Interviewer: The target is a SnoaL-like domain-containing protein from Bacillales: MVSKEIRDIIENYLEAYNSFETERMVELLDSDIKFRNISNGETTTETRGIQAFRELAEQSSTMFSSRRQTITDYSVINDKVEVGIDYEGILAVDFPNGLKSGDKLQLKGKTTFKINEGKISLIEDYS

The starting minibinder is: SKYLLAVLWPFLVHMEREEAMEVLEELKQWVLEEADDPEEVEREFEEYREALRRAFDAKERAQQ

Predicted starting complex, target first:
């Protein structure tokens, strides 16, 4: 069972994400935050520290006109919290081919969080 | 920007293989327009193509 304190931190982070409030997301992070995208066991992107995370989050926020991560479940794996996520977003930008503004993107994934002393120290998005 | 692919990667792996590869190629062309070192961009995107191919191969094995 995940503690209420930890659930509150994760839920506040996702609410800030859903509301396009990048600085509220950043306020929940440890100063040495690590973020990773992981696909089929491989890390495809990694950032370290608040500045790099903010840049990534700002790029993400400009790509979508609406976005939402909805929690589907929690579990504990060692010292991390794994969160099931239903993701949807409406793209705000055009690419030359394939993707267009207004296109709906959806996926089901998992995100793991590590919390140290009330701050998020690791985020890993699995897809 | 340098985080564009990172933002889109989760969505690419959930598209159809051919569509995802086409989007990746378009992203490469977009990055090349502003590149200081186009040969490095070509190398990086070849690595991304291989990673994307591996992801799709793994999904197909898991669906057997």
């Amino acid at each position: 069972m995940v503690s209420k304190e930890i659930r509150d931190i994760i839920e506040n982070y996702l609410e800030a994400y859903n509301s396009f409030e990048t600085e509220r997301m950043v306020e929940l992070l440890d100063s040495d935050i690590k973020f990773r995208n992981i696909s089929n066991g491989e890390t495809t992107t990694e950032t370290r520290g608040i500045q790099a995370f903010r840049e990534l989050a700002e790029q993400s926020s400009t790509m979508f006109s609406s976005r939402r991560q909805t929690i589907t479940d929690y579990s504990v794996i060692n010292d991390k919290v794994e969160v099931g996520i239903d993701y949807e977003g409406i793209l705000a930008v055009d690419f030359p081919n394939g993707l267009k503004s207004g296109d709906k993107l959806q996926l089901k994934g998992k995100t793991t969080f590590k919390i140290n002393e009330g701050k998020i120290s690791l985020i890993e998005d699995y897809s | 920007s340098k985080y564009l692919l990172a933002v889109l990667w989760p969505f690419l792996v959930h598209m159809e293989r051919e569509e995802a590869m086409e989007v990746l190629e378009e992203l490469k062309q977009w990055v090349l327009e502003e590149a200081d070192d186009p040969e490095e961009v070509e190398r990086e995107f070849e690595e991304y193509r291989e990673a994307l191919r591996r992801a799709f191969d793994a999904k197909e094995r898991a669906q057997q």

Where do they meet?

Designer: All structures and outcomes here are computed, with no experimental measurements behind them. The binder's first helix lies between a helical stretch of the target, including Leu56 and Met63, and strands bearing polar Asn37, Ser39 and Ser127 and nonpolar Leu105 and Leu107. Its second helix covers the target loop around Phe95, and its third reaches target Glu42.

Interviewer: What happens on mutating binder tyrosine 3 to glutamate and glutamate 26 to arginine?

Designer: The modelled interaction gets weaker, so the starting design remains the running best. Tyr3 normally rests against target Thr47, Glu55, Leu56 and Gln59, and Glu26 against target Pro96 and Asn97. The mutant cannot be placed reliably. A carboxylate near target Glu55 may be repelled, but either mutation could be responsible.

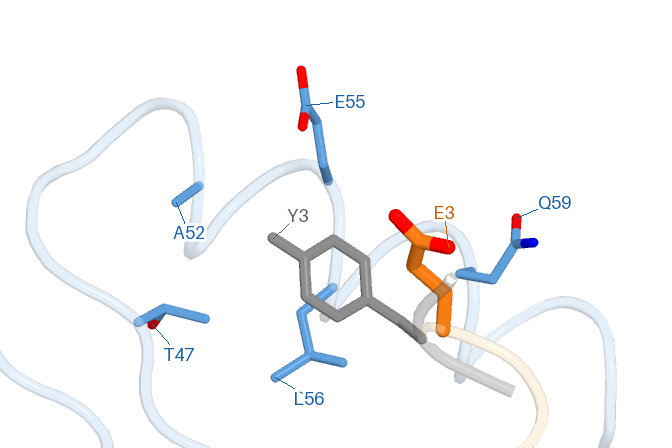
Binder tyrosine 3 to glutamate, with the old side chain gray, the new one orange, and target residues including Glu55 and Leu56 blue. Only one of the repeated predictions is pictured each time, with dashes for its possible hydrogen bonds; the text goes by what most predictions agree on, which may be fewer bonds.

Interviewer: And tryptophan 9 to threonine with phenylalanine 11 to glutamine?

Designer: The pair is predicted to be tolerated, without gain, and is not kept. Trp9 hydrogen-bonds to target Ser39 and lies against Thr44, whereas threonine only grazes them. Phe11 touches target Phe64, Tyr87, Leu105 and Leu107, of which glutamine retains Leu105. New contacts elsewhere, including a hydrogen bond from binder Tyr3 to target Glu55, may compensate.

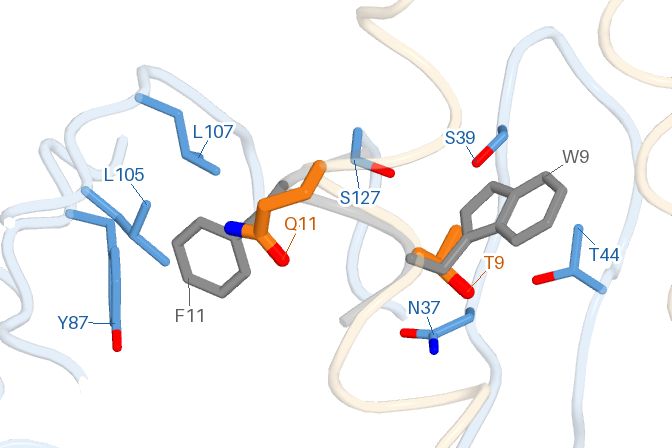
Binder tryptophan 9 to threonine and phenylalanine 11 to glutamine, with target Ser39, Thr44, Leu105 and Leu107.

Interviewer: What about tryptophan 9 to asparagine?

Designer: This is a far better predicted binder and becomes the running best. Asn9 keeps the hydrogen bond to target Ser39, adds one to Thr44 and touches Asn37. A compact amide, able to donate and accept hydrogen bonds, probably suits this polar surface better than a bulky indole. Elsewhere, binder Tyr3 gains a hydrogen bond to target Glu55, while contacts with target Tyr87 and Leu99 disappear.

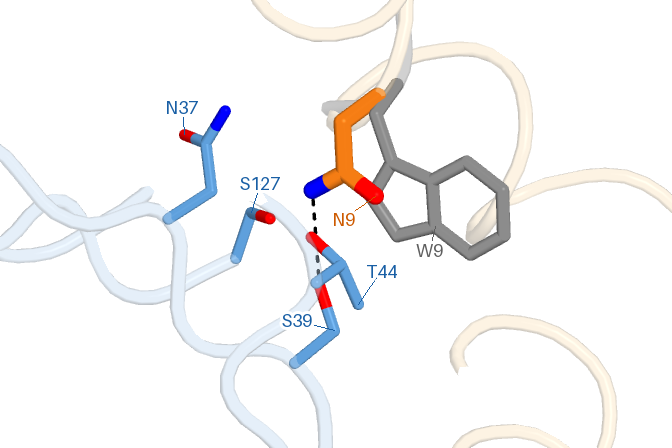
Binder tryptophan 9 to asparagine, with target Asn37, Ser39, Thr44 and Ser127.

Interviewer: How does tyrosine 3 to phenylalanine fare?

Designer: Predicted binding hardly changes, and Tyr3 stays. Phenylalanine touches the same target residues but cannot hydrogen-bond to Glu55, suggesting that the tyrosine hydroxyl adds little.

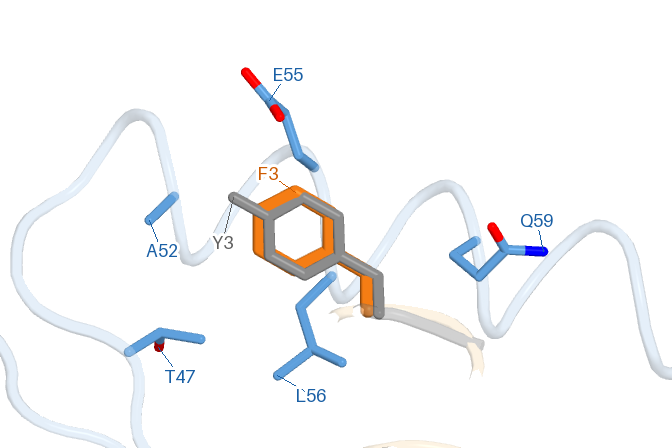
Binder tyrosine 3 to phenylalanine, with target Thr47, Glu55, Leu56 and Gln59.

Interviewer: What of alanine 6 to leucine with alanine 58 to histidine?

Designer: They make a poorer predicted binder, so both alanines remain. Leu6 reaches target Phe35 and Leu56 but loses alanine's backbone hydrogen bond to Asn37. His58 replaces simple contact with target Asn40 by hydrogen bonds to its backbone and to Glu42. Meanwhile, binder Tyr3 shifts from target Thr47 and Glu55 toward Ser60 and Met63. The added bulk may unseat the first helix, though this trial cannot separate the mutations.

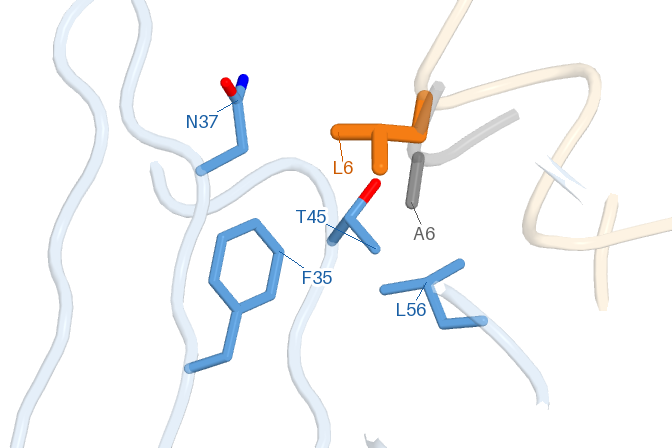
Binder alanine 6 to leucine, with target Phe35, Asn37, Thr45 and Leu56.

Interviewer: And asparagine 9 to tyrosine?

Designer: The modelled interaction gets much weaker, and Asn9 stays. No dependable bound arrangement emerges. A large, rigid ring presumably cannot reproduce asparagine's hydrogen bonding to target Ser39 and Thr44, consistent with tryptophan also faring worse here.

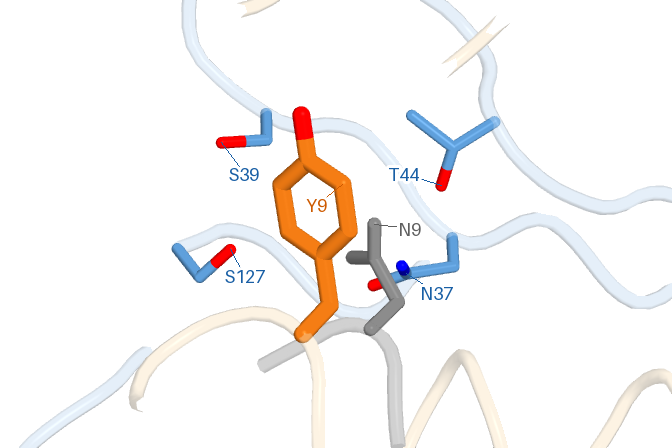
Binder asparagine 9 to tyrosine, with target Asn37, Ser39, Thr44 and Ser127.

Interviewer: What comes of histidine 14 to valine with alanine 55 to glutamine?

Designer: Together they are predicted to be very damaging, and are dropped. In the running best, His14 touches target Leu107 and Ser127, while Ala55 sits against target Ser39 and Glu42, its backbone hydrogen-bonded to Asn40. The mutant's placement is uncertain. Valine might lack reach, or glutamine might crowd the target.

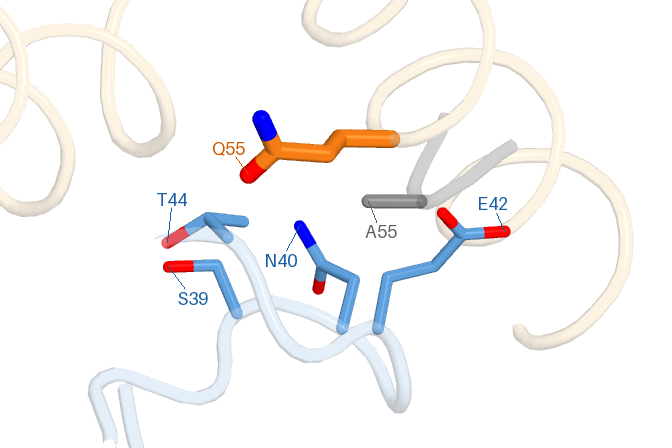
Binder alanine 55 to glutamine, with target Ser39, Asn40, Glu42 and Thr44.

Interviewer: How about valine 13 to serine with histidine 14 to arginine?

Designer: The modelled interaction gets stronger, and both join Asn9 in the running best. Valine merely touches target Ser39 and Ser127, whereas serine hydrogen-bonds to them. Arginine retains histidine's contacts with target Leu107 and Ser127 and adds a hydrogen bond to the backbone of Lys108. Binder Asn9 now also bonds to target Ser127, although binder Ala55 loses its bond to target Asn40. A fuller polar network plausibly explains the gain, which belongs to the pair.

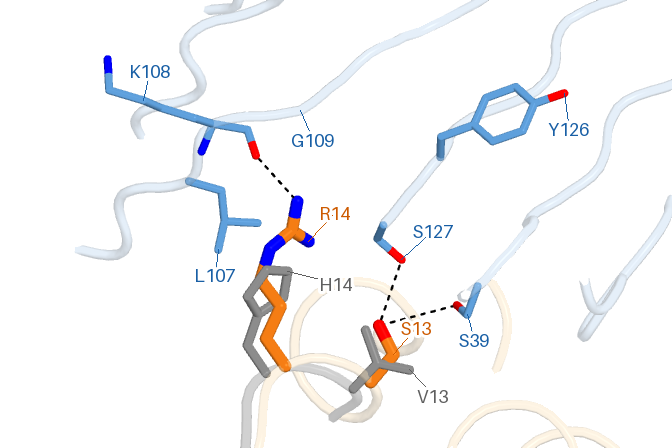
Binder valine 13 to serine and histidine 14 to arginine, with target Ser39, Leu107, Lys108 and Ser127.

Interviewer: And phenylalanine 11 to leucine with tyrosine 48 to leucine?

Designer: The result is a far poorer predicted binder, so neither is kept. Phe11 ordinarily meets target Phe64, Leu105 and Leu107, and Tyr48 covers target Thr44 and Thr45. Losing broad aromatic surfaces may matter, but without a trustworthy mutant complex the cause stays open.

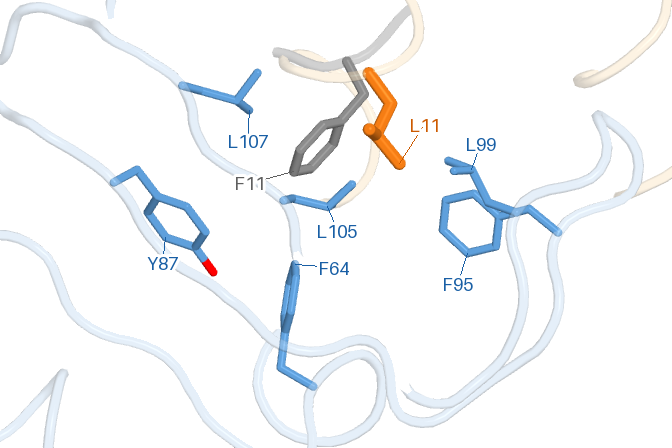
Binder phenylalanine 11 to leucine, with target Phe64, Tyr87, Leu105 and Leu107.

Interviewer: What happens with tyrosine 3 to leucine and serine 13 to glutamine?

Designer: Predicted binding becomes much weaker, and the running best stands. The mutant has no convincing placement. Leucine may not replace the ring lying along target Glu55, Leu56 and Gln59, and glutamine may be too long for serine's place beside target Ser39 and Ser127.

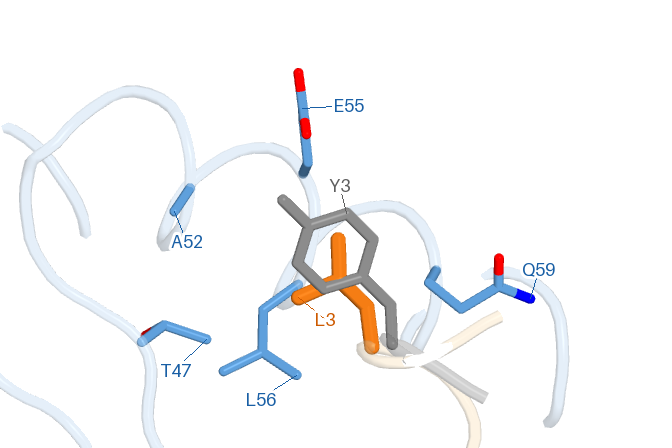
Binder tyrosine 3 to leucine, with target Thr47, Glu55, Leu56 and Gln59.

Interviewer: What about leucine 8 to valine with alanine 55 to leucine?

Designer: This pair is predicted to be severely damaging and is discarded. Its contacts cannot be assigned with confidence. Valine may fall short of target Met63 and Phe95, which binder Leu8 reaches, and Leu55 may crowd target Ser39 and Glu42. Both trials enlarging binder Ala55 fare badly, suggesting limited room, but each includes another mutation.

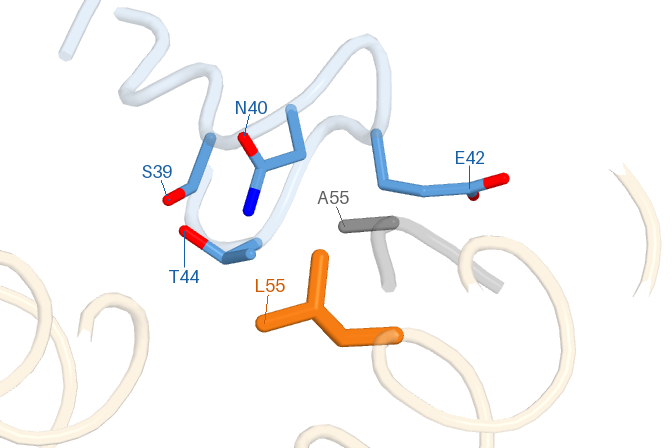
Binder alanine 55 to leucine, with target Ser39, Asn40, Glu42 and Thr44.

Interviewer: And alanine 6 to threonine?

Designer: It is predicted to be tolerated but no better, so Ala6 remains. Threonine adds contact with target Phe35 and Leu56 while preserving the Thr45 contact and the backbone hydrogen bond to Asn37. There seems to be room for modest growth, with little reward.

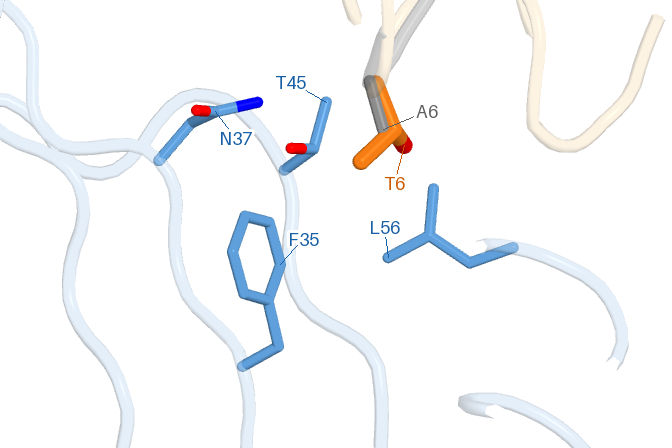
Binder alanine 6 to threonine, with target Phe35, Asn37, Thr45 and Leu56.

Interviewer: How does valine 23 to histidine do?

Designer: The modelled interaction is about as strong as before, and Val23 stays. Either side chain touches target Asn97, so histidine's polar ring apparently finds nothing extra.

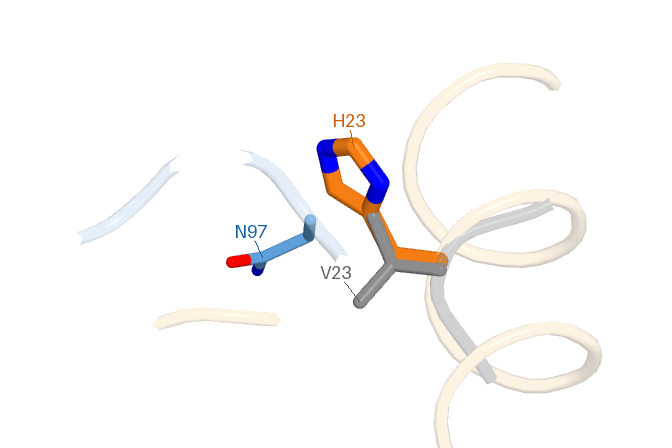
Binder valine 23 to histidine, with target Asn97.

Interviewer: What of glutamate 26 to valine?

Designer: That gives a comparable predicted binder and is not carried forward. Valine preserves glutamate's contact with target Pro96, suggesting that the charge is dispensable. Binder Met15 and Val23 gain contacts on the same target loop without evident benefit.

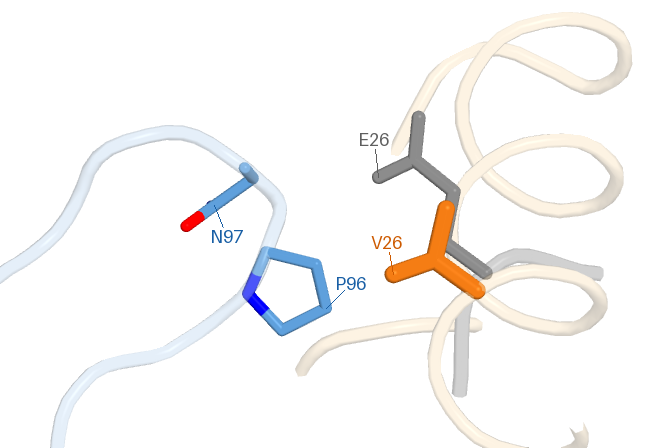
Binder glutamate 26 to valine, with target Pro96 and Asn97.

Interviewer: And leucine 4 to methionine?

Designer: The mutation is predicted to be neutral, and Leu4 remains. Leucine rests on target Met63, while methionine only brushes Gln59, Met63 and Phe95. Binder Asn9 also loses its hydrogen bond to target Ser127. The contacts do not explain why this costs so little.

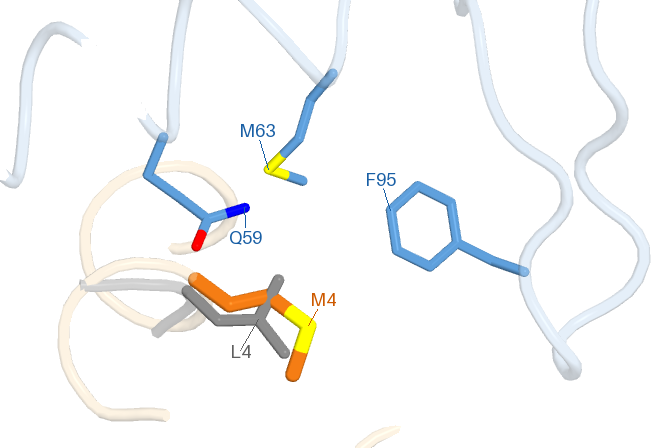
Binder leucine 4 to methionine, with target Gln59, Met63 and Phe95.

Interviewer: What about phenylalanine 11 to isoleucine?

Designer: Predicted binding holds roughly steady, and Phe11 stays. Isoleucine keeps contact with target Leu105 but loses Phe64 and Leu107, so the ring appears unnecessary. That casts suspicion on the loss of binder Tyr48 in the earlier double-leucine trial, although leucine and isoleucine need not behave alike.

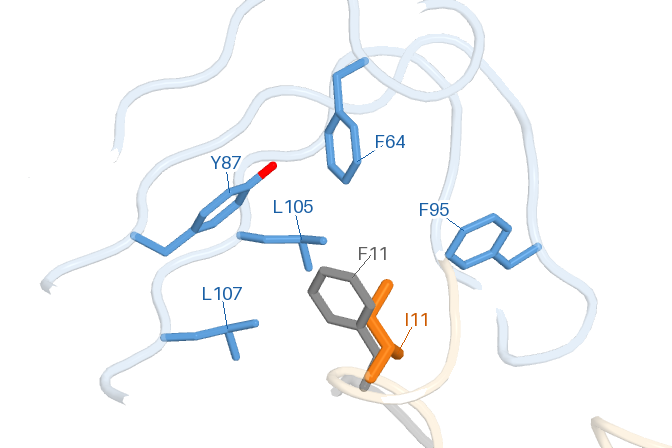
Binder phenylalanine 11 to isoleucine, with target Phe64, Tyr87, Leu105 and Leu107.

Interviewer: Which design is best overall?

Designer: The one combining tryptophan 9 to asparagine, valine 13 to serine and histidine 14 to arginine. It is a far better predicted binder than the start, with a confidently modelled interface. Its sequence is: SKYLLAVLNPFLSRMEREEAMEVLEELKQWVLEEADDPEEVEREFEEYREALRRAFDAKERAQQ

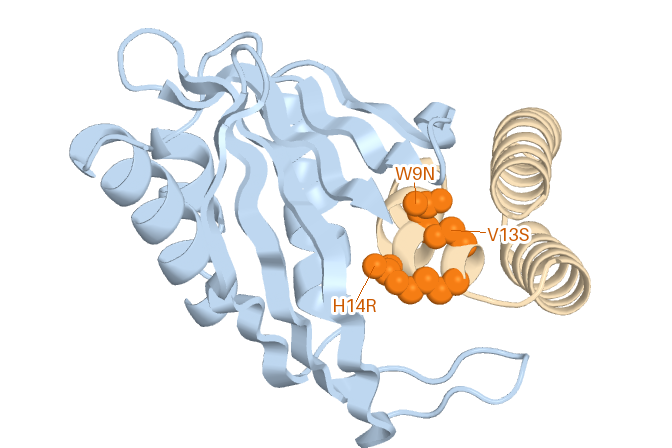
The final complex, with the target pale blue, the binder pale orange, and its changed side chains Asn9, Ser13 and Arg14 as orange spheres.

Interviewer: So what does this target want from a binder?

Designer: The predictions favor compact hydrogen-bonding side chains facing target Ser39, Thr44 and Ser127. Binder Asn9 is the clearest case, followed by Ser13 paired with a long Arg14 that reaches the backbone of target Lys108.

The favored design also keeps a nonpolar face, with binder Tyr3, Val7 and Leu8 along the target's helical stretch, Leu27 and Trp30 on the target's Phe95 loop, and Tyr48 over target Thr44 and Thr45, though their individual contributions are not isolated. Either tyrosine or phenylalanine serves at binder position 3, and alanine or threonine at position 6. Positions 4, 11, 23 and 26 allow some variation.

The predictions argue most clearly against a large aromatic residue at binder position 9. More tentatively, since the evidence comes from paired mutations, they disfavor removing the rings at 3 and 48, shortening Leu8, or putting bulky side chains at 6, 13 and 55.